User: Which surface of the target, a DUF3291 domain-containing protein from Nostocales, does this nanobody cover?

Target sequence: MFFVSSTYIQLKSPLYIPLVMFYLLRTALQVERASGKLNIRYRYMDRKYWTLSLWQDEASMKAYRNQGVHRQVMPKLSKWSSEAGFVNWYQESAKLPDWQIVEKRMQETGRRQQFGHFAG

Starting nanobody: QVQLQESGGGLVQPGGSLRLSCAASGSLDSIILIGWYRQAPGKQREQVATINSAGTPNYADSVKGRFTISRDNAKNTVYLQMNSLKPEDTAVYYCNAYWLRSEDEVAESWGQGTQVTVSS

The two are predicted to dock like this:
Amino acid sequence: MFFVSSTYIQLKSPLYIPLVMFYLLRTALQVERASGKLNIRYRYMDRKYWTLSLWQDEASMKAYRNQGVHRQVMPKLSKWSSEAGFVNWYQESAKLPDWQIVEKRMQETGRRQQFGHFAG
Amino acid sequence: QVQLQESGGGLVQPGGSLRLSCAASGSLDSIILIGWYRQAPGKQREQVATINSAGTPNYADSVKGRFTISRDNAKNTVYLQMNSLKPEDTAVYYCNAYWLRSEDEVAESWGQGTQVTVSS
């Protein structure tokens, strides 16, 4: 069994791209050191930045998520993003799913959070 | 493909030390995570220690402080230094590696195992 984790953020504006890229680089450096990470992919499309990762187990992913730069960045998402989402699951395959499968899983069982910046 | 060959097992008295070696061959640049598992008679196989390509180790609670995993990239060999050995450490120790078969697919390789027996 392999644990799959995927997240996206949707930026409020292209003006946040340099700031977000700075933090994404730092979290990418952190994940390369993470115990139990087996594979990772990134995609930027349709104003959404997606991360897709494969892990030995959920505990390994949580240990990465809950420390370092990744932990520091989580409270700041509402300043840069209009929306964020995450989804995870276990699968028998050691193959990263296609992005279409990830998007379907996000729609069906994902958790999505709206940030009310533009509502104000 | 990645092939793994263990050595260094044997019989040792309680409190003694052994160093296991795992020589890796084949598609070495594709190795993501490599380490040691053990299985005692009648028990489930358990992870003992792993080390990733960045050099980050991870240990089972039962061996922390007594076992040290290290990697010699020049020799393509991973070592498990086992100190303060206890009868409970008696098991067949297996080298294991996760490696990229393709950009999206992870594969797993196992050695044939080496017996470690801790007995007075």
């Amino acid at each position: 069994m392999f644990f799959v984790s995927s997240t996206y953020i949707q930026l409020k504006s292209p003006l946040y791209i340099p700031l977000v890229m700075f933090y994404l680089l730092r979290t990418a450096l952190q994940v390369e050191r993470a115990s139990g990470k087996l594979n990772i992919r990134y995609r930027y499309m349709d104003r959404k930045y997606w991360t897709l990762s494969l892990w030995q187990d959920e505990a390994s992913m949580k240990a990465y998520r809950n420390q370092g730069v990744h932990r520091q960045v989580m409270p700041k998402l509402s300043k840069w993003s209009s929306e964020a989402g995450f989804v995870n699951w276990y699968q028998e395959s050691a193959k990263l799913p296609d992005w279409q499968i990830v998007e379907k899983r996000m729609q069906e069982t994902g958790r999505r959070q709206q940030f009310g910046h533009f509502a104000g | 493909q990645v092939q793994l060959q263990e050595s260094g097992g044997g019989l040792v008295q309680p409190g003694g030390s052994l160093r296991l070696s795992c020589a890796a061959s084949g598609s070495l640049d594709s190795i993501i995570l490599i380490g040691w598992y053990r299985q005692a008679p009648g028990k489930q196989r358990e992870q003992v220690a792993t080390i990733n390509s960045a050099g980050t180790p991870n240990y089972a609670d039962s061996v922390k402080g007594r076992f040290t995993i290290s990697r010699d990239n020049a020799k393509n060999t991973v070592y498990l230094q086992m100190n303060s050995l206890k009868p409970e450490d008696t098991a067949v120790y297996y080298c294991n590696a996760y490696w990229l078969r393709s950009e999206d697919e992870v594969a797993e390789s196992w050695g044939q195992g080496t017996q470690v027996t801790v007995s007075s």

Reply: It covers strand residues Phe2, Leu38, Asn39 and Arg41, a helix end at Arg33 and Ala34, and loops carrying Gln56 and Ala94 to Leu96. Numbering is sequential along each chain, with no antibody scheme. All structures and binding effects here are computed, and none is measured.

User: What happens with the nanobody substitutions I32Y, Y98W, E103Q and D104L together?

Reply: Predicted affinity decreases. Originally, CDR1's Ile32 and CDR3's Tyr98 rest against target Leu38, while CDR3's Glu103 forms a salt bridge with target Arg41 and Asp104 lies against target Lys95. The candidate has no reliable pose, and no single substitution can be blamed.

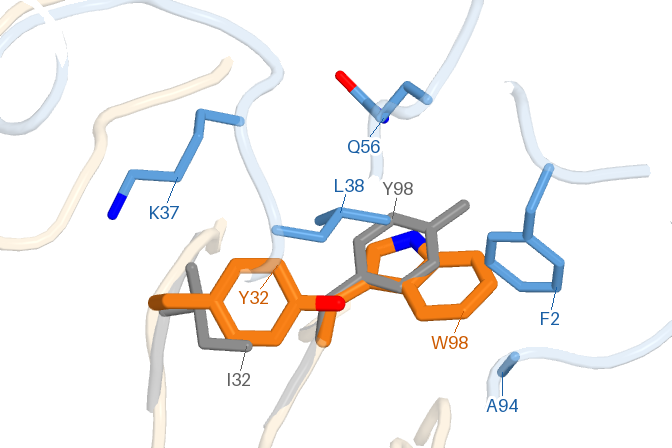
Y98W and I32Y laid onto the earlier pose near target Phe2, Leu38 and Gln56, with old side chains gray, new ones orange and target residues blue. Each close-up shows one of several predicted models, with close polar atoms joined by dashes; the discussion ignores those that don't recur across predictions.

User: What about I32V, A54S, T56P and D104G?

Reply: This set is predicted to bind more weakly. In the starting CDR2, Ala54 touches target Arg33 and Thr56 hydrogen-bonds to that residue's backbone. Proline cannot donate such a bond, and glycine may loosen CDR3, but without a dependable pose these remain guesses.

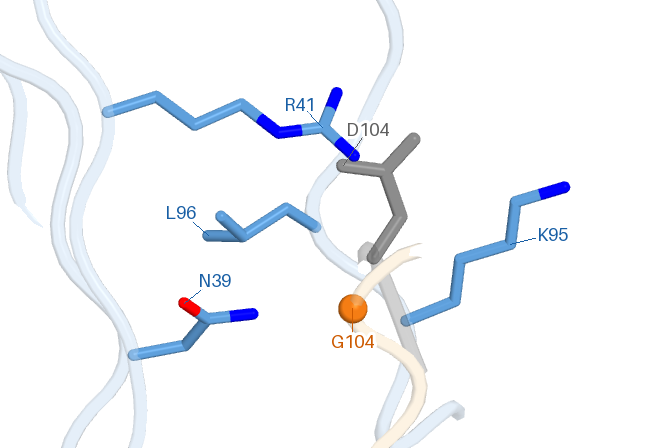
D104G near target Arg41, Lys95 and Leu96.

User: And V106Y alone?

Reply: Predicted affinity is lower. Val106 in CDR3 makes a backbone hydrogen bond with target Ala94. The candidate's placement is uncertain, though a large ring may not fit where the backbones come so close.

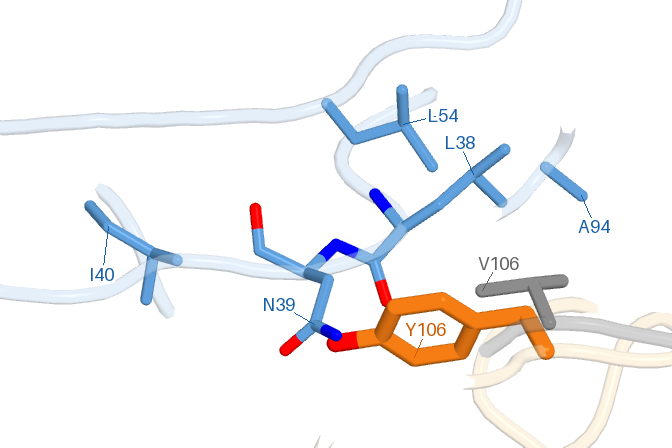
V106Y laid onto the earlier pose near target Leu38, Leu54 and Ala94.

User: How do A54P, T56S, Y98F and D104N fare?

Reply: They give a predicted loss. They alter both CDR2 residues resting on target Arg33, plus CDR3 residues contacting target Phe2, Leu38, Gln56 and Lys95. No trustworthy pose emerges, and their effects cannot be separated.

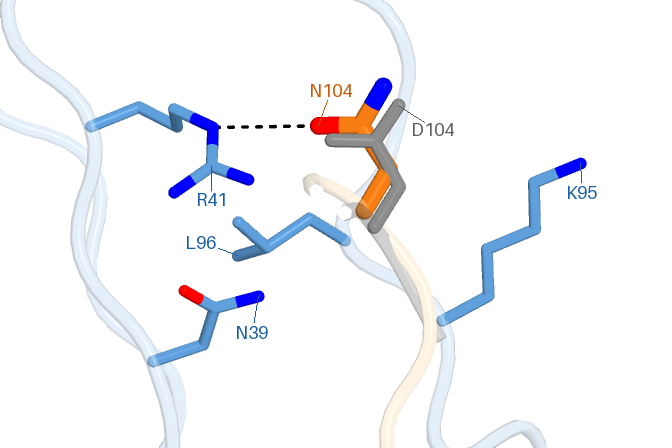
D104N near target Arg41, Lys95 and Leu96.

User: What does V106D do?

Reply: It is predicted to be deleterious, so the starting nanobody remains the best design so far. The pose is again unresolved. Aspartate is close to valine in size, but its charge may be costly near target Leu38 and Leu54.

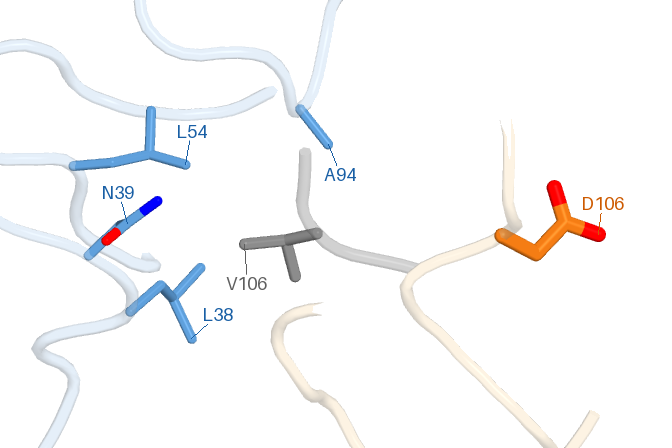
V106D laid onto the earlier pose near target Leu38, Leu54 and Ala94.

User: What about S53R in CDR2?

Reply: Predicted affinity increases, making this the best design so far. Neither serine nor arginine keeps a steady hold on the target. Nanobody Leu33 gains contact with target Leu38, so the effect may be indirect, but the contacts offer no clear explanation.

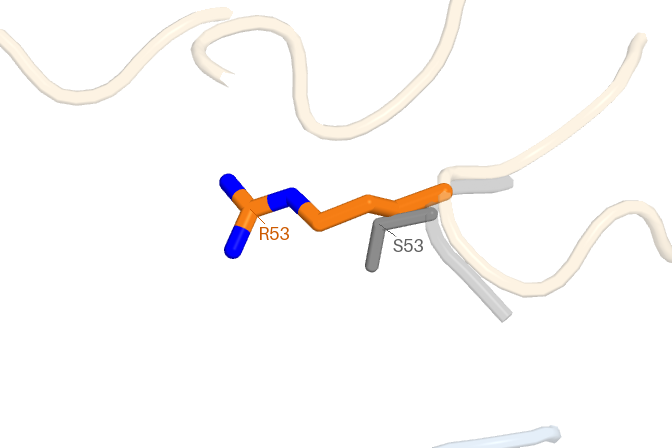
S53R, with no target residue close enough to be drawn.

User: With Arg53 in place, what does D104W do?

Reply: It brings a predicted gain and is carried forward. Aspartate lay against target Lys95, whereas tryptophan meets target Arg41, Leu96 and Trp99, preserving the backbone hydrogen bond to Leu96. The broad ring plausibly buries more nonpolar surface, although nanobody Leu33 loses its contact with target Leu38.

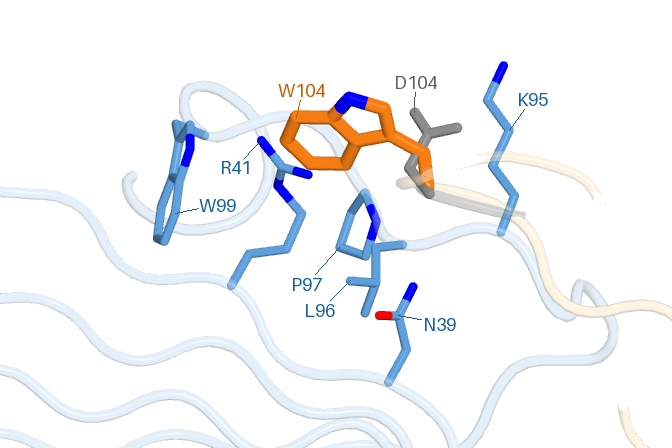
D104W among target Arg41, Lys95, Leu96 and Trp99.

User: And adding I32V?

Reply: The candidate is predicted to bind more tightly and becomes the best design so far. Valine still touches target Leu38, nanobody Leu33 returns to that leucine, and nanobody Leu100 reaches target Asn39. Removing one carbon may let the loops settle closer. The earlier loss in a group containing I32V evidently says little about this substitution alone.

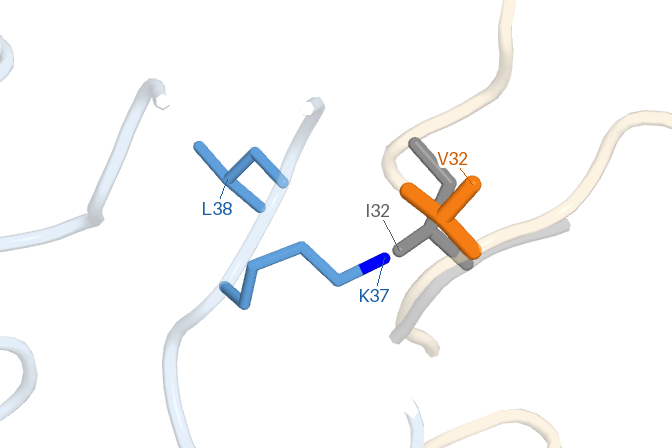
I32V beside target Lys37 and Leu38.

User: What does Y98F do by itself?

Reply: It is predicted to be neutral, and Tyr98 stays. Either ring sits against target Phe2 and Leu38, suggesting that the hydroxyl adds little here.

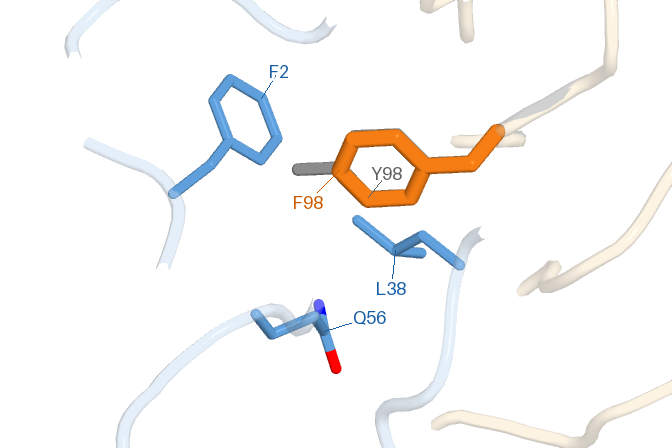
Y98F near target Phe2, Leu38 and Gln56.

User: How about A54T?

Reply: Predicted affinity is essentially unchanged, so Ala54 remains. Threonine keeps alanine's contact with target Arg33, touches target Glu32 and hydrogen-bonds to its backbone. That new bond may only repay the cost of displacing water.

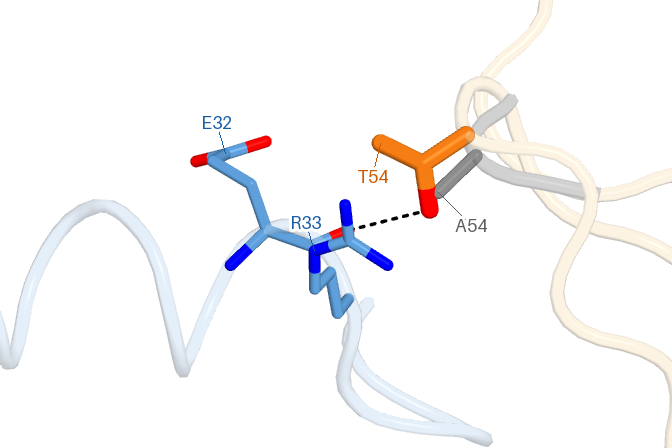
A54T beside target Glu32 and Arg33.

User: What happens with V106A?

Reply: There is a large predicted loss. In the best design so far, Val106 nestles against target Leu38 and Leu54. Alanine retains the backbone bond to target Ala94 but reaches neither leucine, and a contact gained between nanobody Tyr98 and target Gln56 does not compensate. Together with the tyrosine and aspartate results, this suggests a snug hydrophobic site.

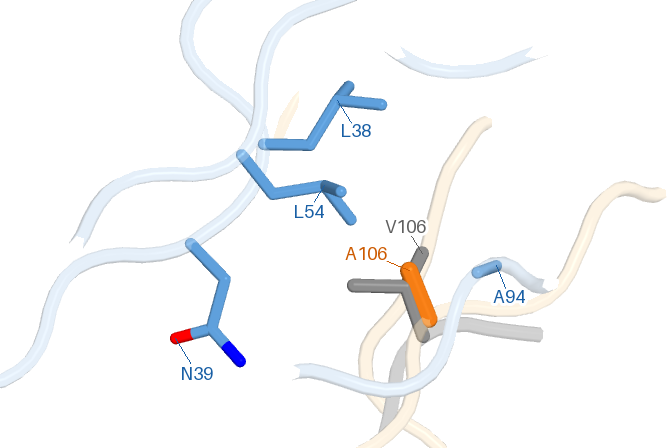
V106A near target Leu38, Leu54 and Ala94.

User: And V32W?

Reply: Predicted affinity decreases sharply. Valine rests on target Leu38, while the tryptophan candidate cannot be placed with confidence. Since valine also outperforms isoleucine, space here is probably limited.

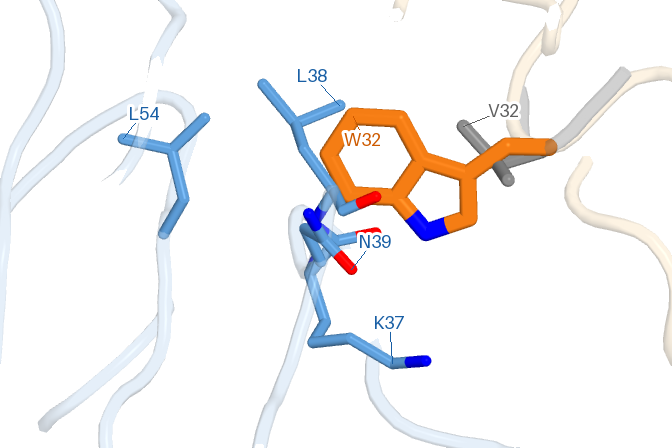
V32W laid onto the earlier pose near target Lys37, Leu38 and Asn39.

User: What about L100F in CDR3?

Reply: This candidate is predicted to bind far more weakly. Both leucine and phenylalanine contact target Asn39, so the contacts do not explain the drop. The rigid ring might fit poorly or disturb the loop.

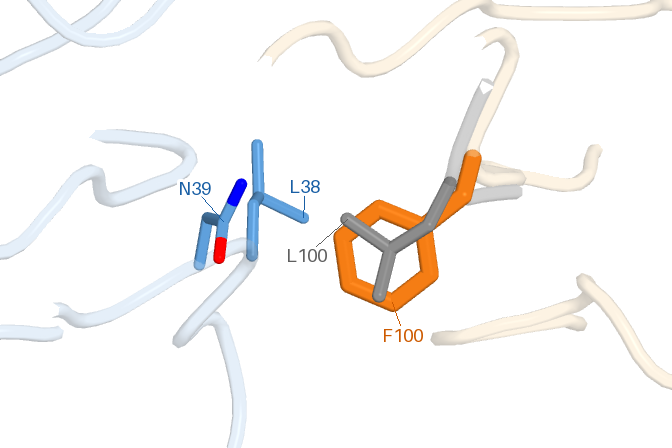
L100F beside target Leu38 and Asn39.

User: What does the reversal W104D do?

Reply: Predicted affinity is lower. Aspartate forms a salt bridge with target Arg41 and touches Lys95, but gives up tryptophan's packing on Arg41 and Leu96, keeping the backbone bond. Nanobody Val106 also slips off target Leu54. Nonpolar contact seems worth more here than a charge pair.

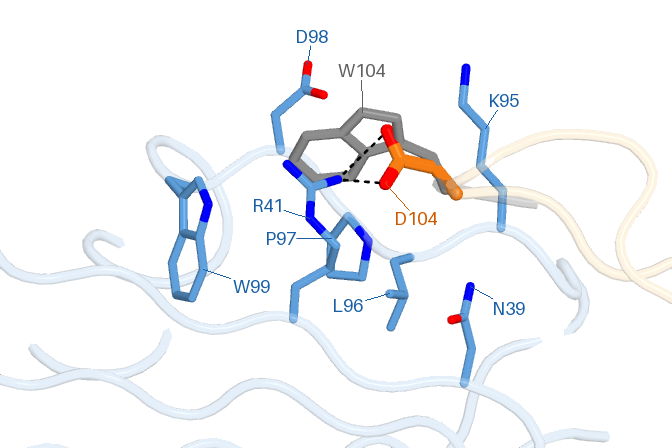
W104D near target Arg41, Lys95 and Leu96.

User: How do P57I, Y98F, R101K and E108Q fare together?

Reply: Predicted affinity is higher, and all four enter the best design so far. Position 57 in CDR2 and position 101 in CDR3 have no lasting target contact before or after. Phe98 keeps tyrosine's contacts, Gln108 in CDR3 newly grazes target Phe2, and nanobody Asn52 loses a hydrogen bond to the backbone of target Arg33. Y98F alone was neutral, but the source of the gain is unclear.

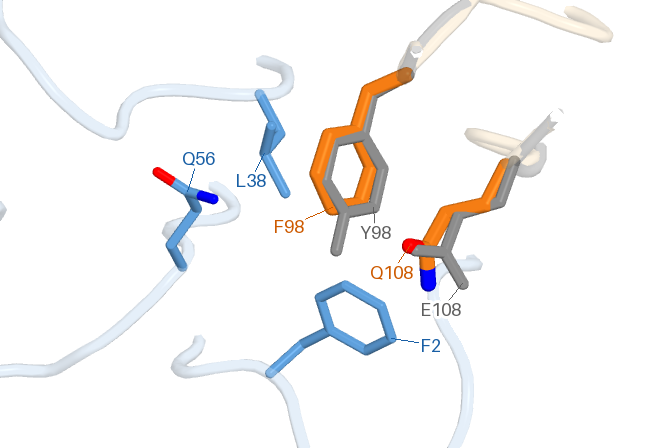
Y98F and E108Q near target Phe2, Leu38 and Gln56.

User: From there, what about F98Y, K101R, W104D and Q108E?

Reply: The set is predicted to be strongly deleterious. Asp104 trades tryptophan's packing on target Arg41, Leu96, Pro97 and Trp99 for a salt bridge to Arg41 and contact with Lys95. Nanobody Glu103 loses its own bridge to Arg41, Val106 leaves target Asn39, and Glu108 no longer brushes target Phe2. W104D probably contributes, given its effect alone, but the others may too.

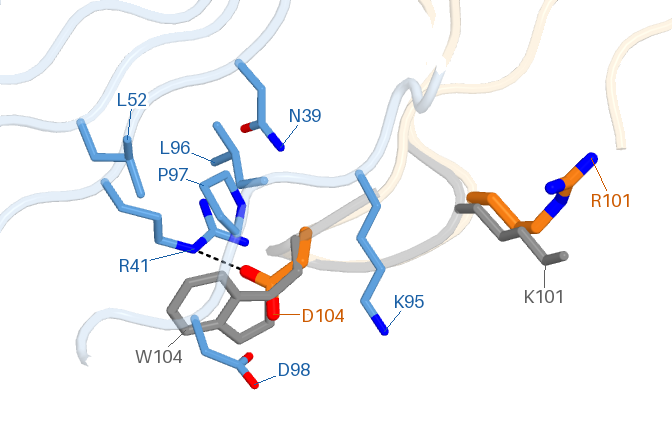
W104D and K101R, with target Arg41, Lys95, Leu96 and Pro97.

User: And W104I?

Reply: Predicted affinity holds about level, and Trp104 is retained. Isoleucine touches target Arg41 and Lys95 and keeps the backbone bond to Leu96. It gives up packing on Leu96, Pro97 and Trp99, and nanobody Glu103 loses its salt bridge. Apparently a substantial nonpolar side chain can serve here without being aromatic.

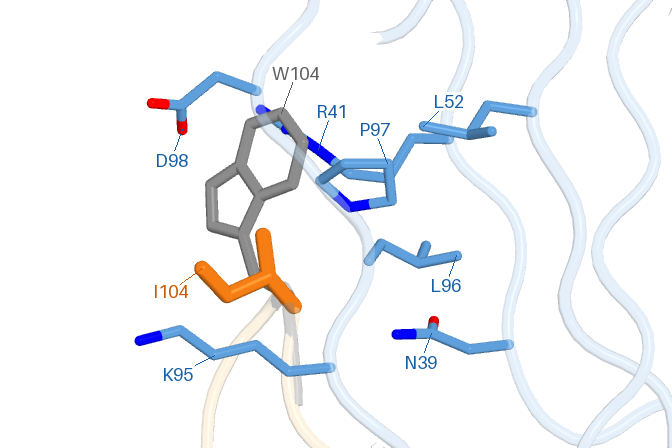
W104I near target Arg41, Lys95, Leu96 and Pro97.

User: Which design is best overall?

Reply: The one carrying I32V, S53R, P57I, Y98F, R101K, D104W and E108Q. It is predicted to bind far more tightly than the starting nanobody, with a confidently modelled interface.

Final nanobody: QVQLQESGGGLVQPGGSLRLSCAASGSLDSIVLIGWYRQAPGKQREQVATINRAGTINYADSVKGRFTISRDNAKNTVYLQMNSLKPEDTAVYYCNAFWLKSEWEVAQSWGQGTQVTVSS

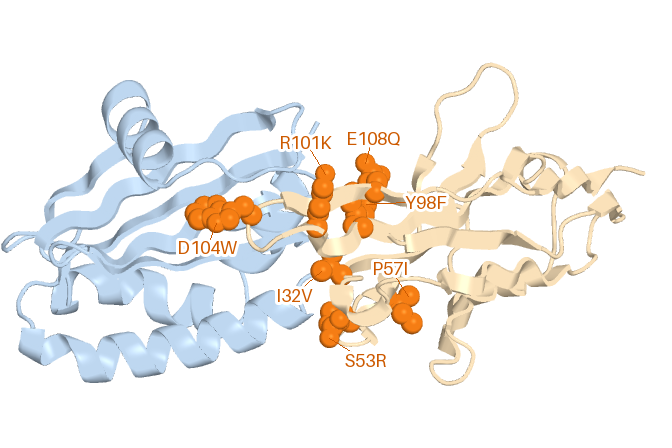
The whole final complex, with the target pale blue, the nanobody pale orange and side chains that differ from the start as orange spheres.

User: What does this target want from a binder?

Reply: The predictions favor closely fitted nonpolar side chains around target Leu38. On the nanobody, that means valine at 32, phenylalanine or tyrosine at 98, which also meets target Phe2, and valine at 106, which also meets target Leu54. Leucine is preferred to phenylalanine at 100, beside target Asn39. At 104, next to target Arg41, tryptophan or isoleucine is favored.

Polar contacts persist around these, though their worth is not tested separately. Nanobody positions 103, 104 and 106 make backbone hydrogen bonds to target Asn39, Arg41, Leu96 and Ala94. Nanobody Asn52 and Thr56 bond to the target backbone at Ala34 and Arg33, and framework Tyr37 and Gln47 bond to target Gln56. Arginine at nanobody position 53 is also favored, without a steady contact.

The predictions argue against tryptophan at 32, phenylalanine at 100, aspartate at 104, and alanine, aspartate or tyrosine at 106. An added hydrogen bond or salt bridge does not by itself promise a predicted gain.